Biochemist: The target is an Smr domain-containing protein from Eubacteriales, possibly just one domain of it: MKVDLHRMRVWEAAMYLNEAVNNAPENIKEIIVIHGYHNGTSLLDMVRKDFINKRVGKKLLGINQGITSLILN

The starting binder is a 120-residue nanobody: QVQLQESGGGLVQPGGSLRLSCAASGSLFRSSLMGWYRQDPGKGRELVALIRLDGRARYAGSVKGRFTISRDNAKNTVYLEMSSLKPEDTAVYYCNAFRLGSGGVPERFWGQGTQVTVSS

Structure prediction before any mutation:
């Protein structure tokens, strides 16, 4: 399941991502978050540093700085 | 203070169409992630559709291709156009505004709900 946050303000992106995680079907174990990097790091920082949700067991911070994977419990 | 007000529910036959509206206060509309939820008796509320400030939408799999969420920013209104309605779409439909409140605490605002019944 992919969630694209590009061109969103940080507050909207945080709420949108939170809703996507909360409402993901039980069989979805990974959300691929596309947030970018080159136009600033505020979305990256929100997703990797600030975003907390009880369904997220861990975050995969791969080499691609524009993408973060959320592994769901 | 008027927060959210849904309208447009009713009784329709299978295969029919309805258009729901949700009018919001201007300040709430501009500061919130807007969406539609629905609830069957005895169950929790489930997401139907979300709409971003730029108009891009996200749908639950069960309604994708049949429902369309849209927004009119001049009227502070979100719509849900429902087509190819099925008996399993029968529910109370709620408008939701979800935002960061004071101190960064998430807040949800709900309308009163509007009943949609799909029955022959």
């Amino acid at each position: 399941m992919k969630v694209d946050l590009h061109r969103m303000r940080v507050w909207e992106a945080a709420m949108y991502l939170n809703e996507a995680v909360n409402n993901a079907p039980e069989n979805i174990k990974e959300i691929i978050v596309i947030h970018g990097y080159h136009n600033g790091t505020s979305l990256l920082d929100m997703v990797r540093k600030d975003f907390i949700n009880k369904r997220v067991g861990k975050k995969l911070l791969g080499i691609n700085q524009g993408i973060t994977s959320l592994i769901l419990n | 203070q008027v927060q959210l007000q849904e309208s447009g529910g009713g009784l329709v036959q299978p295969g029919g169409s309805l258009r729901l509206s949700c009018a919001a206060s201007g300040s709430l509309f501009r500061s919130s992630l807007m969406g539609w939820y629905r609830q069957d008796p005895g169950k929790g509320r489930e997401l139907v559709a979300l709409i971003r400030l730029d108009g891009r939408a996200r749908y639950a799999g069960s309604v994708k291709g049949r429902f369309t969420i849209s927004r009119d920013n001049a009227k502070n209104t979100v719509y849900l156009e429902m087509s190819s309605l099925k008996p399993e779409d029968t529910a109370v439909y709620y408008c939701n505004a979800f935002r960061l409140g004071s101190g960064g605490v998430p807040e949800r605002f709900w309308g009163q709900g509007t009943q949609v019944t799909v029955s022959s």

Where do they meet?

Structural biologist: Mainly at the target's helical residues Trp11, Glu12, Met15, Tyr16, Glu19 and Asn23, and the strand and loop just before them. The nanobody's CDR2 arginines hydrogen-bond to the backbone of that preceding stretch, hydrophobic side chains cover the helix, and its Tyr37 and Arg108 engage target Glu19. Numbering runs sequentially along each chain, not by an antibody scheme. All structures and binding effects here come from computation, not measurement.

Biochemist: Does changing the binder's Leu33 to Met, Arg52 to Thr and Leu53 to Ile improve binding?

Structural biologist: Yes, it is predicted to, and this variant becomes the current lead. The pose shifts. In CDR1, residue 33 keeps target Met15 but trades Tyr16 and Glu19 for Trp11 and Glu12. In CDR2, Thr52 lies against target Met8 and Glu12, while binder Arg58 takes over Arg52's hydrogen bonds to the target backbone at Asp4 and His6. Ile53 retains a backbone hydrogen bond to target Glu12. The shorter threonine may let CDR2 settle closer, but no single substitution can be credited.

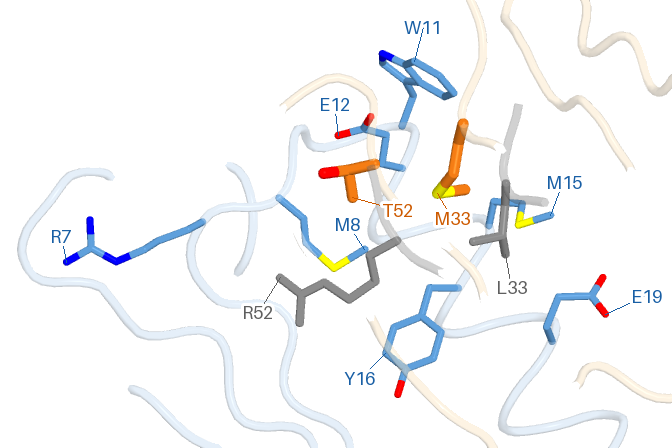
Arg52 to Thr and Leu33 to Met, with old side chains gray, new ones orange, and target residues including Met8, Glu12 and Met15 blue. These views use one predicted model apiece and draw its polar contacts as dashes; the discussion ignores those that don't recur across predictions.

Biochemist: Relative to the current lead, would Arg99 to Tyr be expected to raise or lower binding?

Structural biologist: Raise it, most likely, so it is carried forward. In CDR3, Arg99 only grazes target Trp11, and tyrosine makes no lasting contact, so the benefit looks indirect, perhaps through loop shape. Binder Pro106 now meets target Trp11 and Met15, which binder Met33 releases. Binder Phe98 gains target Glu19, and Ile53 leaves target Trp11.

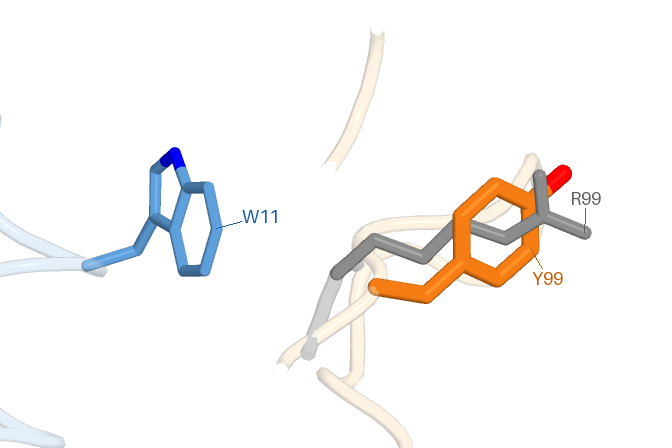
Arg99 to Tyr, shown with target Trp11.

Biochemist: How does Phe98 to Ile change affinity?

Structural biologist: It probably lowers it, by the prediction, so phenylalanine stays. This CDR3 ring spans target Met15 and Glu19, whereas isoleucine contacts Trp11 and Met15. Binder Met33 regains those two, but Pro106 loses target Trp11. The branched side chain may fit awkwardly here.

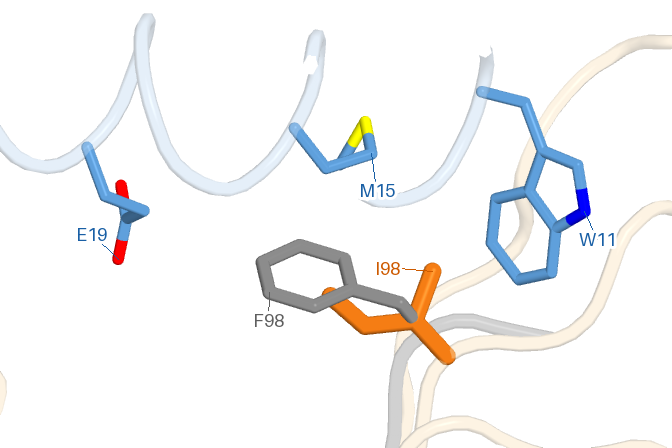
Phe98 to Ile, with target Trp11, Met15 and Glu19.

Biochemist: How would Ile53 to Tyr change engagement with the target?

Structural biologist: It greatly weakens predicted engagement and is dropped. Either residue rests on target Arg9 and bonds through its backbone to Glu12. However, neighbouring binder Asp54 loses its salt bridge to target Arg9, despite new hydrogen bonds elsewhere. The bulky ring may disturb that charge pair.

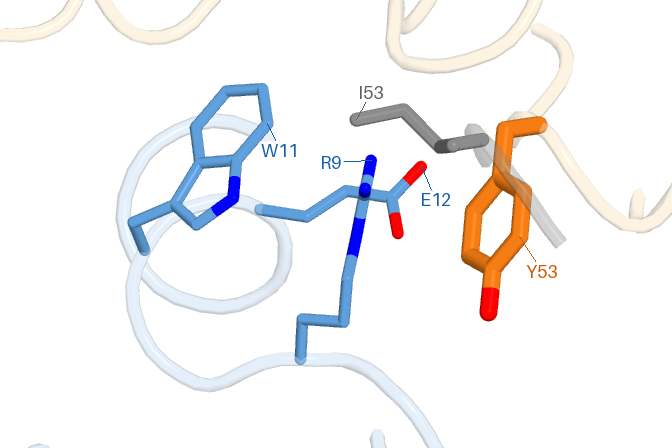
Ile53 to Tyr, with target Arg9, Trp11 and Glu12.

Biochemist: How would you rate Arg108 to Tyr: helps, hurts or neutral?

Structural biologist: It hurts predicted binding badly, so arginine stays. Arg108 in CDR3 forms a salt bridge with target Glu19, while the variant cannot be placed reliably on the target. An uncharged ring cannot replace that ionic attraction, which is a plausible cause.

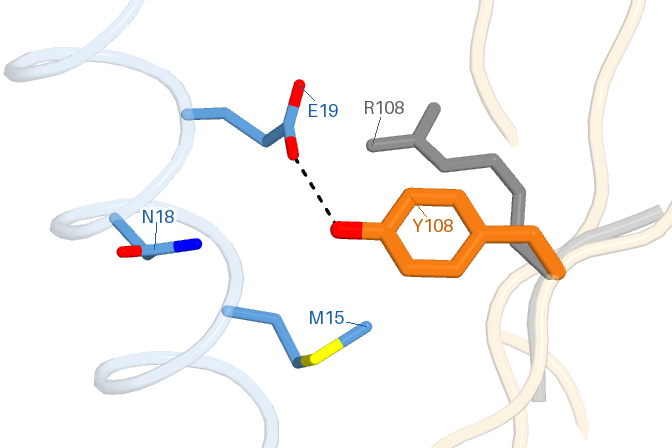
Arg108 to Tyr, with target Met15, Asn18 and Glu19.

Biochemist: Does Thr52 to Pro improve binding?

Structural biologist: No, computed binding is far worse, and the lead stands. Threonine nestles against target Met8 and Glu12; with proline, no trustworthy arrangement emerges. Proline restricts the backbone and removes its amide hydrogen, so it may distort CDR2.

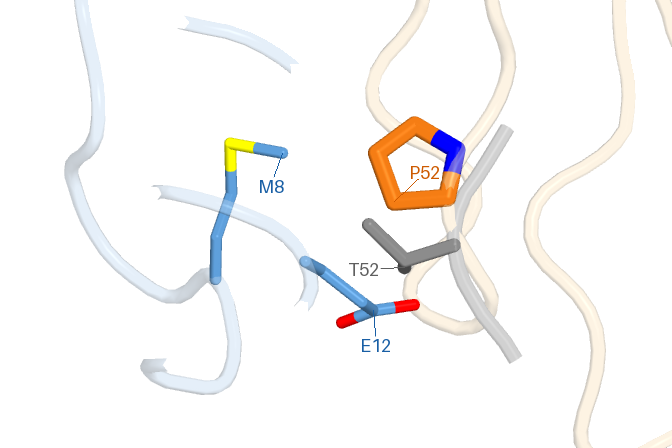
Thr52 to Pro, with target Met8 and Glu12.

Biochemist: Would Ile53 to Glu, Arg56 to Gln and Arg58 to Val together be expected to raise or lower binding?

Structural biologist: Lower it, most likely by a lot, so none is kept. In the lead, these CDR2 residues touch target Arg9, Arg7 and Tyr16 respectively, and Arg58 also bonds to the target backbone. The variant's placement is uncertain. Valine cannot supply those side-chain hydrogen bonds, and Glu53 might repel target Glu12, but the effects cannot be separated.

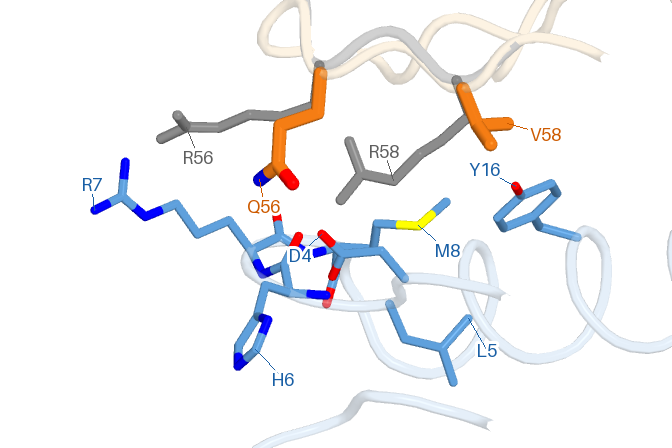
Arg58 to Val and Arg56 to Gln laid onto the earlier design's pose, with target Asp4, His6, Arg7 and Tyr16.

Biochemist: How does Arg58 to Ile alone change affinity?

Structural biologist: Predicted affinity falls, and the lead is unchanged. Isoleucine keeps target Tyr16 and adds Ala20, but gives up the hydrogen bonds to the Asp4 and His6 backbone. Binder Thr52 and Ile53 also lose some packing. New hydrophobic contacts apparently fail to replace the polar anchor.

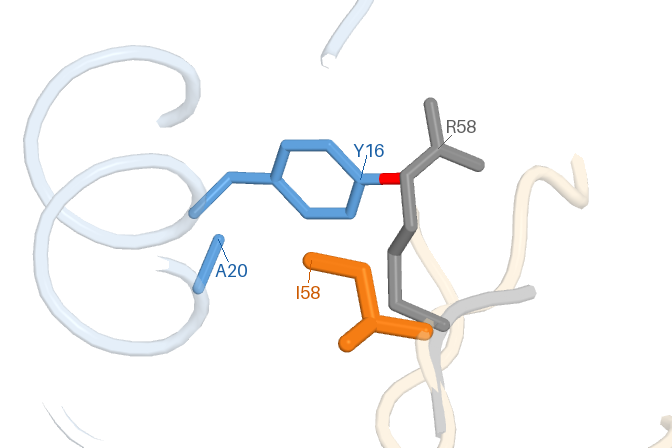
Arg58 to Ile, with the old binder laid onto the new pose beside target Tyr16 and Ala20.

Biochemist: How would Met33 to Leu, Phe98 to Leu and Pro106 to Phe change engagement?

Structural biologist: They weaken modelled engagement sharply and are discarded. In the lead, Met33 touches target Glu12, while Phe98 and Pro106 together cover target Trp11, Met15 and Glu19. Reshaping all three may spoil the fit to the helix, but there is no dependable pose to show how.

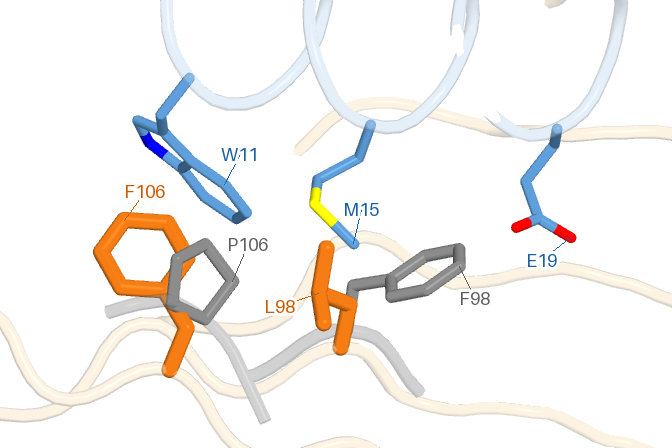
Pro106 to Phe and Phe98 to Leu laid onto the earlier design's pose, with target Trp11, Met15 and Glu19.

Biochemist: And just Met33 to Leu with Pro106 to Phe: helpful, harmful or neutral?

Structural biologist: Very harmful in the prediction, even with Phe98 retained, so neither is adopted. The nanobody docks differently: residue 33 moves from target Glu12 to Met15 and Glu19, and residue 106 from target Trp11 and Met15 to Tyr16. Losing the compact, rigid proline may reorganise CDR3, though Leu33 could contribute.

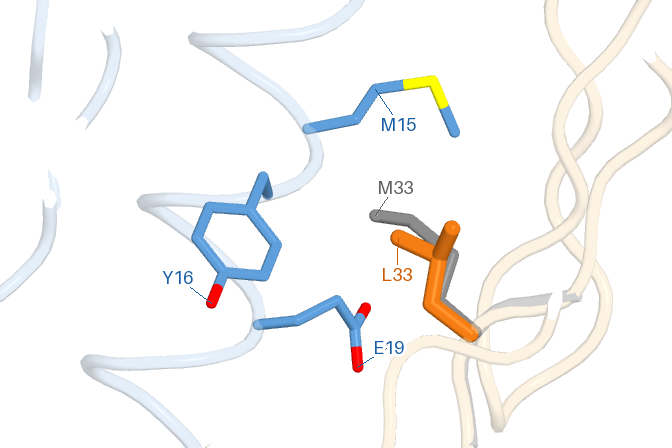
Met33 to Leu, with the old binder laid onto the new pose beside target Met15, Tyr16 and Glu19.

Biochemist: Does Arg56 to Ile with Arg58 to Lys improve binding?

Structural biologist: Yes, predicted binding improves, and this becomes the current lead. Arg56 holds a positive charge close to target Arg7; isoleucine keeps that contact without the charge and adds target Met8. Lys58 loses the hydrogen bond to target His6 but still bonds to the Asp4 backbone and lies against Tyr16. Relief of repulsion is a reasonable explanation, although the substitutions come as a pair.

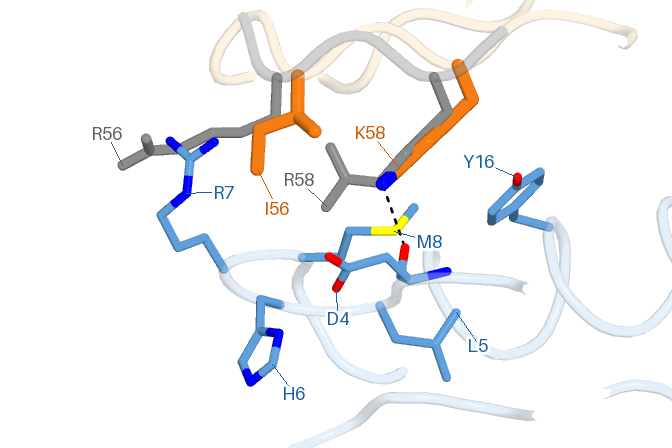
Arg58 to Lys and Arg56 to Ile, with target Asp4, Arg7, Met8 and Tyr16.

Biochemist: Against that lead, would Phe98 to Ser be expected to raise or lower binding?

Structural biologist: Neither; predicted binding is about the same, and Phe98 stays. Serine keeps target Met15 and loses Glu19. Meanwhile, binder Met33 picks up target Trp11 and Met15, and framework Leu47 reaches target Glu19. Those neighbours may compensate for the missing ring.

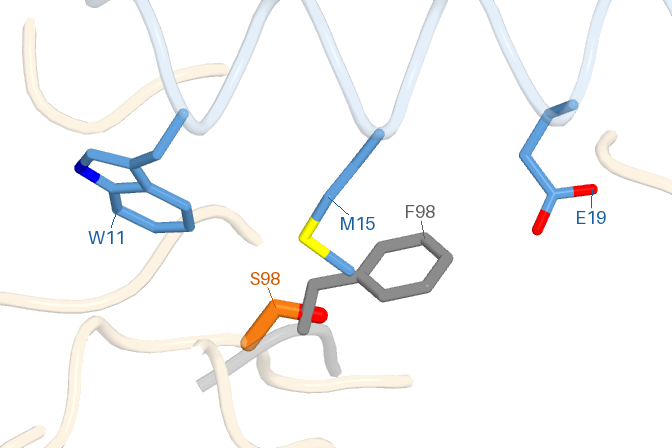
Phe98 to Ser, with target Trp11, Met15 and Glu19.

Biochemist: How do Leu50 to Ala, Phe98 to Thr and Leu100 to Ser change affinity?

Structural biologist: They are expected to lower it and are not kept. In CDR2, Ala50 no longer reaches target Tyr16. In CDR3, Thr98 holds target Met15 but not Glu19, and Ser100 still touches target Trp11, with less hydrophobic surface to offer. Binder Ile56 also loses target Met8. Thinner cover over the target's aromatic rings could explain the result, as could branching at binder position 98.

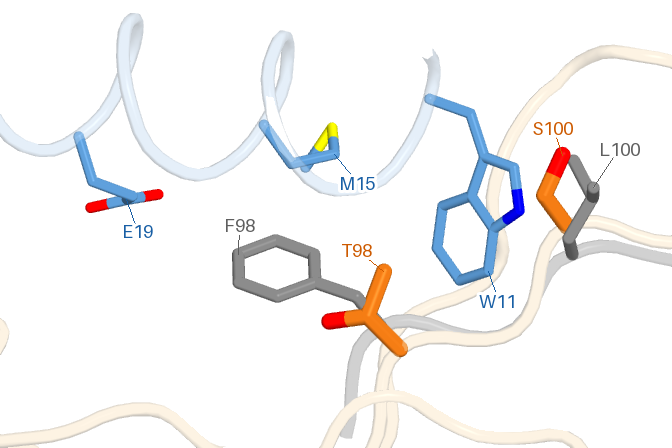
Phe98 to Thr and Leu100 to Ser, with target Trp11, Met15 and Glu19.

Biochemist: How would Phe98 to Ser with Gly103 to Ser change engagement?

Structural biologist: It leaves computed engagement roughly unchanged, so the lead stands. Ser98 again keeps only target Met15, with the same gains by binder Met33 and Leu47. CDR3 residue 103 has no persistent target contact as glycine or serine, and its substitution seems to add little.

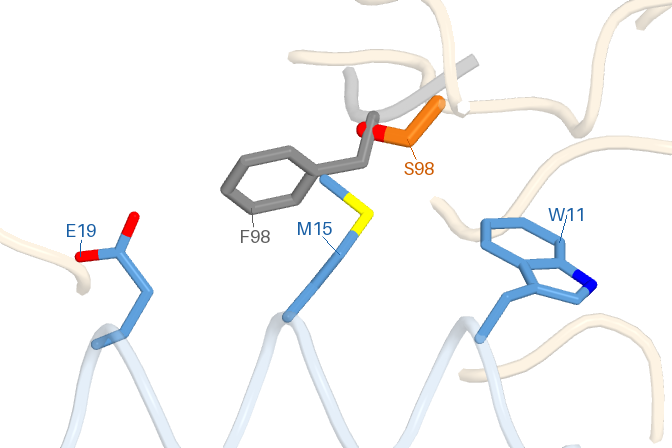
Phe98 to Ser in the double variant, with target Trp11, Met15 and Glu19.

Biochemist: How would you rate Ile53 to Thr with Lys58 to Ala?

Structural biologist: The pair hurts predicted binding severely and is dropped. In the lead, Ile53 meets target Arg9 and Glu12, and Lys58 meets target Asp4 and Tyr16. The variant has no convincing docked position. Alanine lacks lysine's reach and amino group, and threonine is less hydrophobic than isoleucine, so CDR2 may loosen at both points.

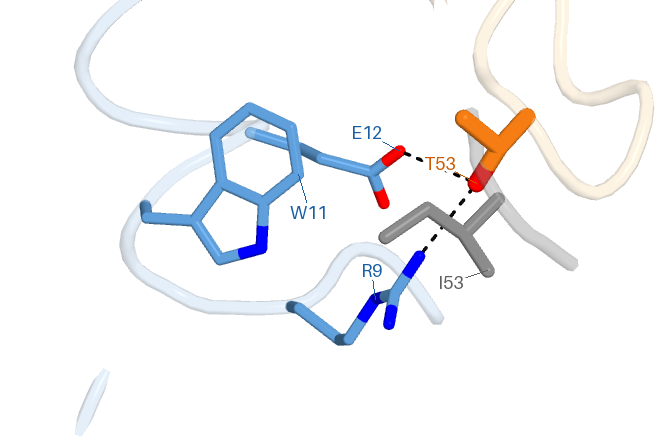
Ile53 to Thr, with target Arg9, Trp11 and Glu12.

Biochemist: Does Lys58 to Tyr improve binding?

Structural biologist: No, modelled binding is much worse, so lysine stays. Tyrosine still lies against target Tyr16, but the hydrogen bond to the Asp4 backbone disappears, and binder Tyr37 loses its packing against target Glu19. As with isoleucine here, packing alone seems insufficient.

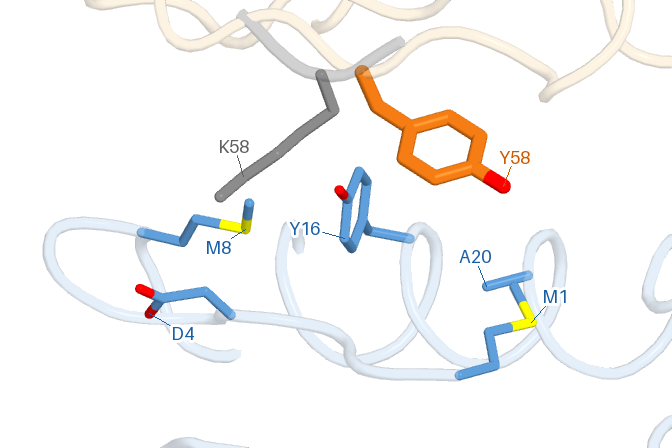
Lys58 to Tyr, with target Asp4, Met8 and Tyr16.

Biochemist: Would Ser31 to Ile with Arg108 to Gly be expected to raise or lower binding?

Structural biologist: Lower it, most likely, and neither is kept. In CDR1, Ser31 only brushes target Trp11, and isoleucine finds no stable partner. Gly108 forfeits the salt bridge to target Glu19, which also loses its hydrogen bond from binder Tyr37 and its contact with Phe98. That broken network is the likelier cause, though an effect of Ile31 cannot be excluded.

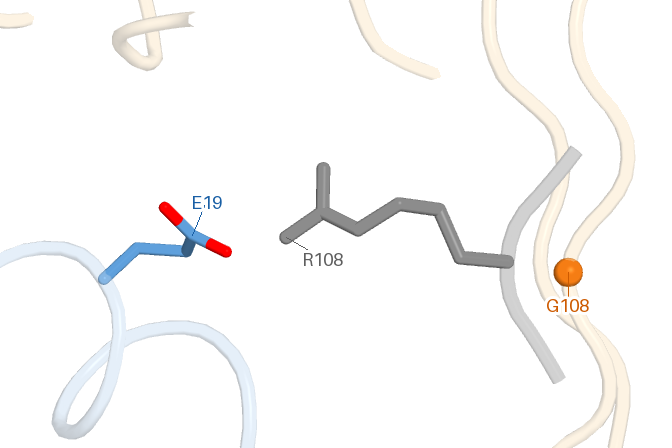
Arg108 to Gly, with target Glu19.

Biochemist: Which design comes out best overall?

Structural biologist: The one carrying Leu33 to Met, Arg52 to Thr, Leu53 to Ile, Arg56 to Ile, Arg58 to Lys and Arg99 to Tyr. It is predicted to bind far better than the start, with moderate confidence in its interface. Its sequence is: QVQLQESGGGLVQPGGSLRLSCAASGSLFRSSMMGWYRQDPGKGRELVALITIDGIAKYAGSVKGRFTISRDNAKNTVYLEMSSLKPEDTAVYYCNAFYLGSGGVPERFWGQGTQVTVSS

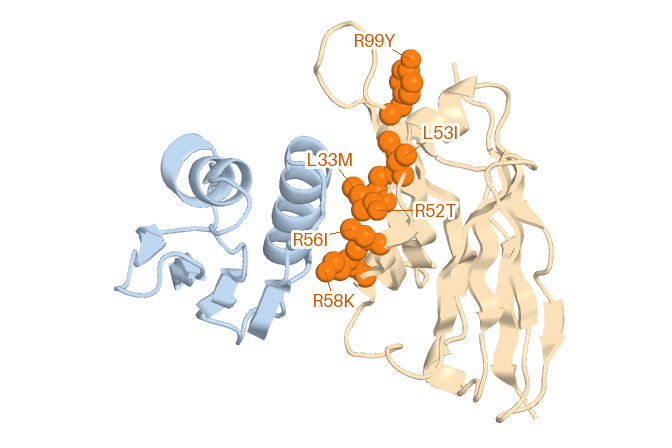
The whole final complex, with the target pale blue, the binder pale orange, and side chains that differ from the start as orange spheres.

Biochemist: So what does this target want from a binder?

Structural biologist: The predictions favor hydrophobic cover held between polar anchors. The anchors are binder Arg108 and Tyr37 at target Glu19, Asp54 at target Arg9, and a long hydrogen-bond donor, lysine or arginine, at position 58 for the target's Asp4 backbone. The cover comes from binder Leu50 on target Tyr16, Leu100 on target Trp11, and Pro106 on target Trp11 and Met15. Along target Arg7 to Glu12, they favor uncharged, nonaromatic side chains at binder positions 33, 52, 53 and 56, though those gains come in groups. Binder Tyr99 appears to help indirectly, and position 98 accepts phenylalanine or serine more readily than isoleucine.

In the binder, they argue against proline at 52, a bulky ring at 53, removing the positive charge at 58 or 108, and stripping or reshaping several helix contacts at once. A positive charge beside target Arg7 is probably best avoided too.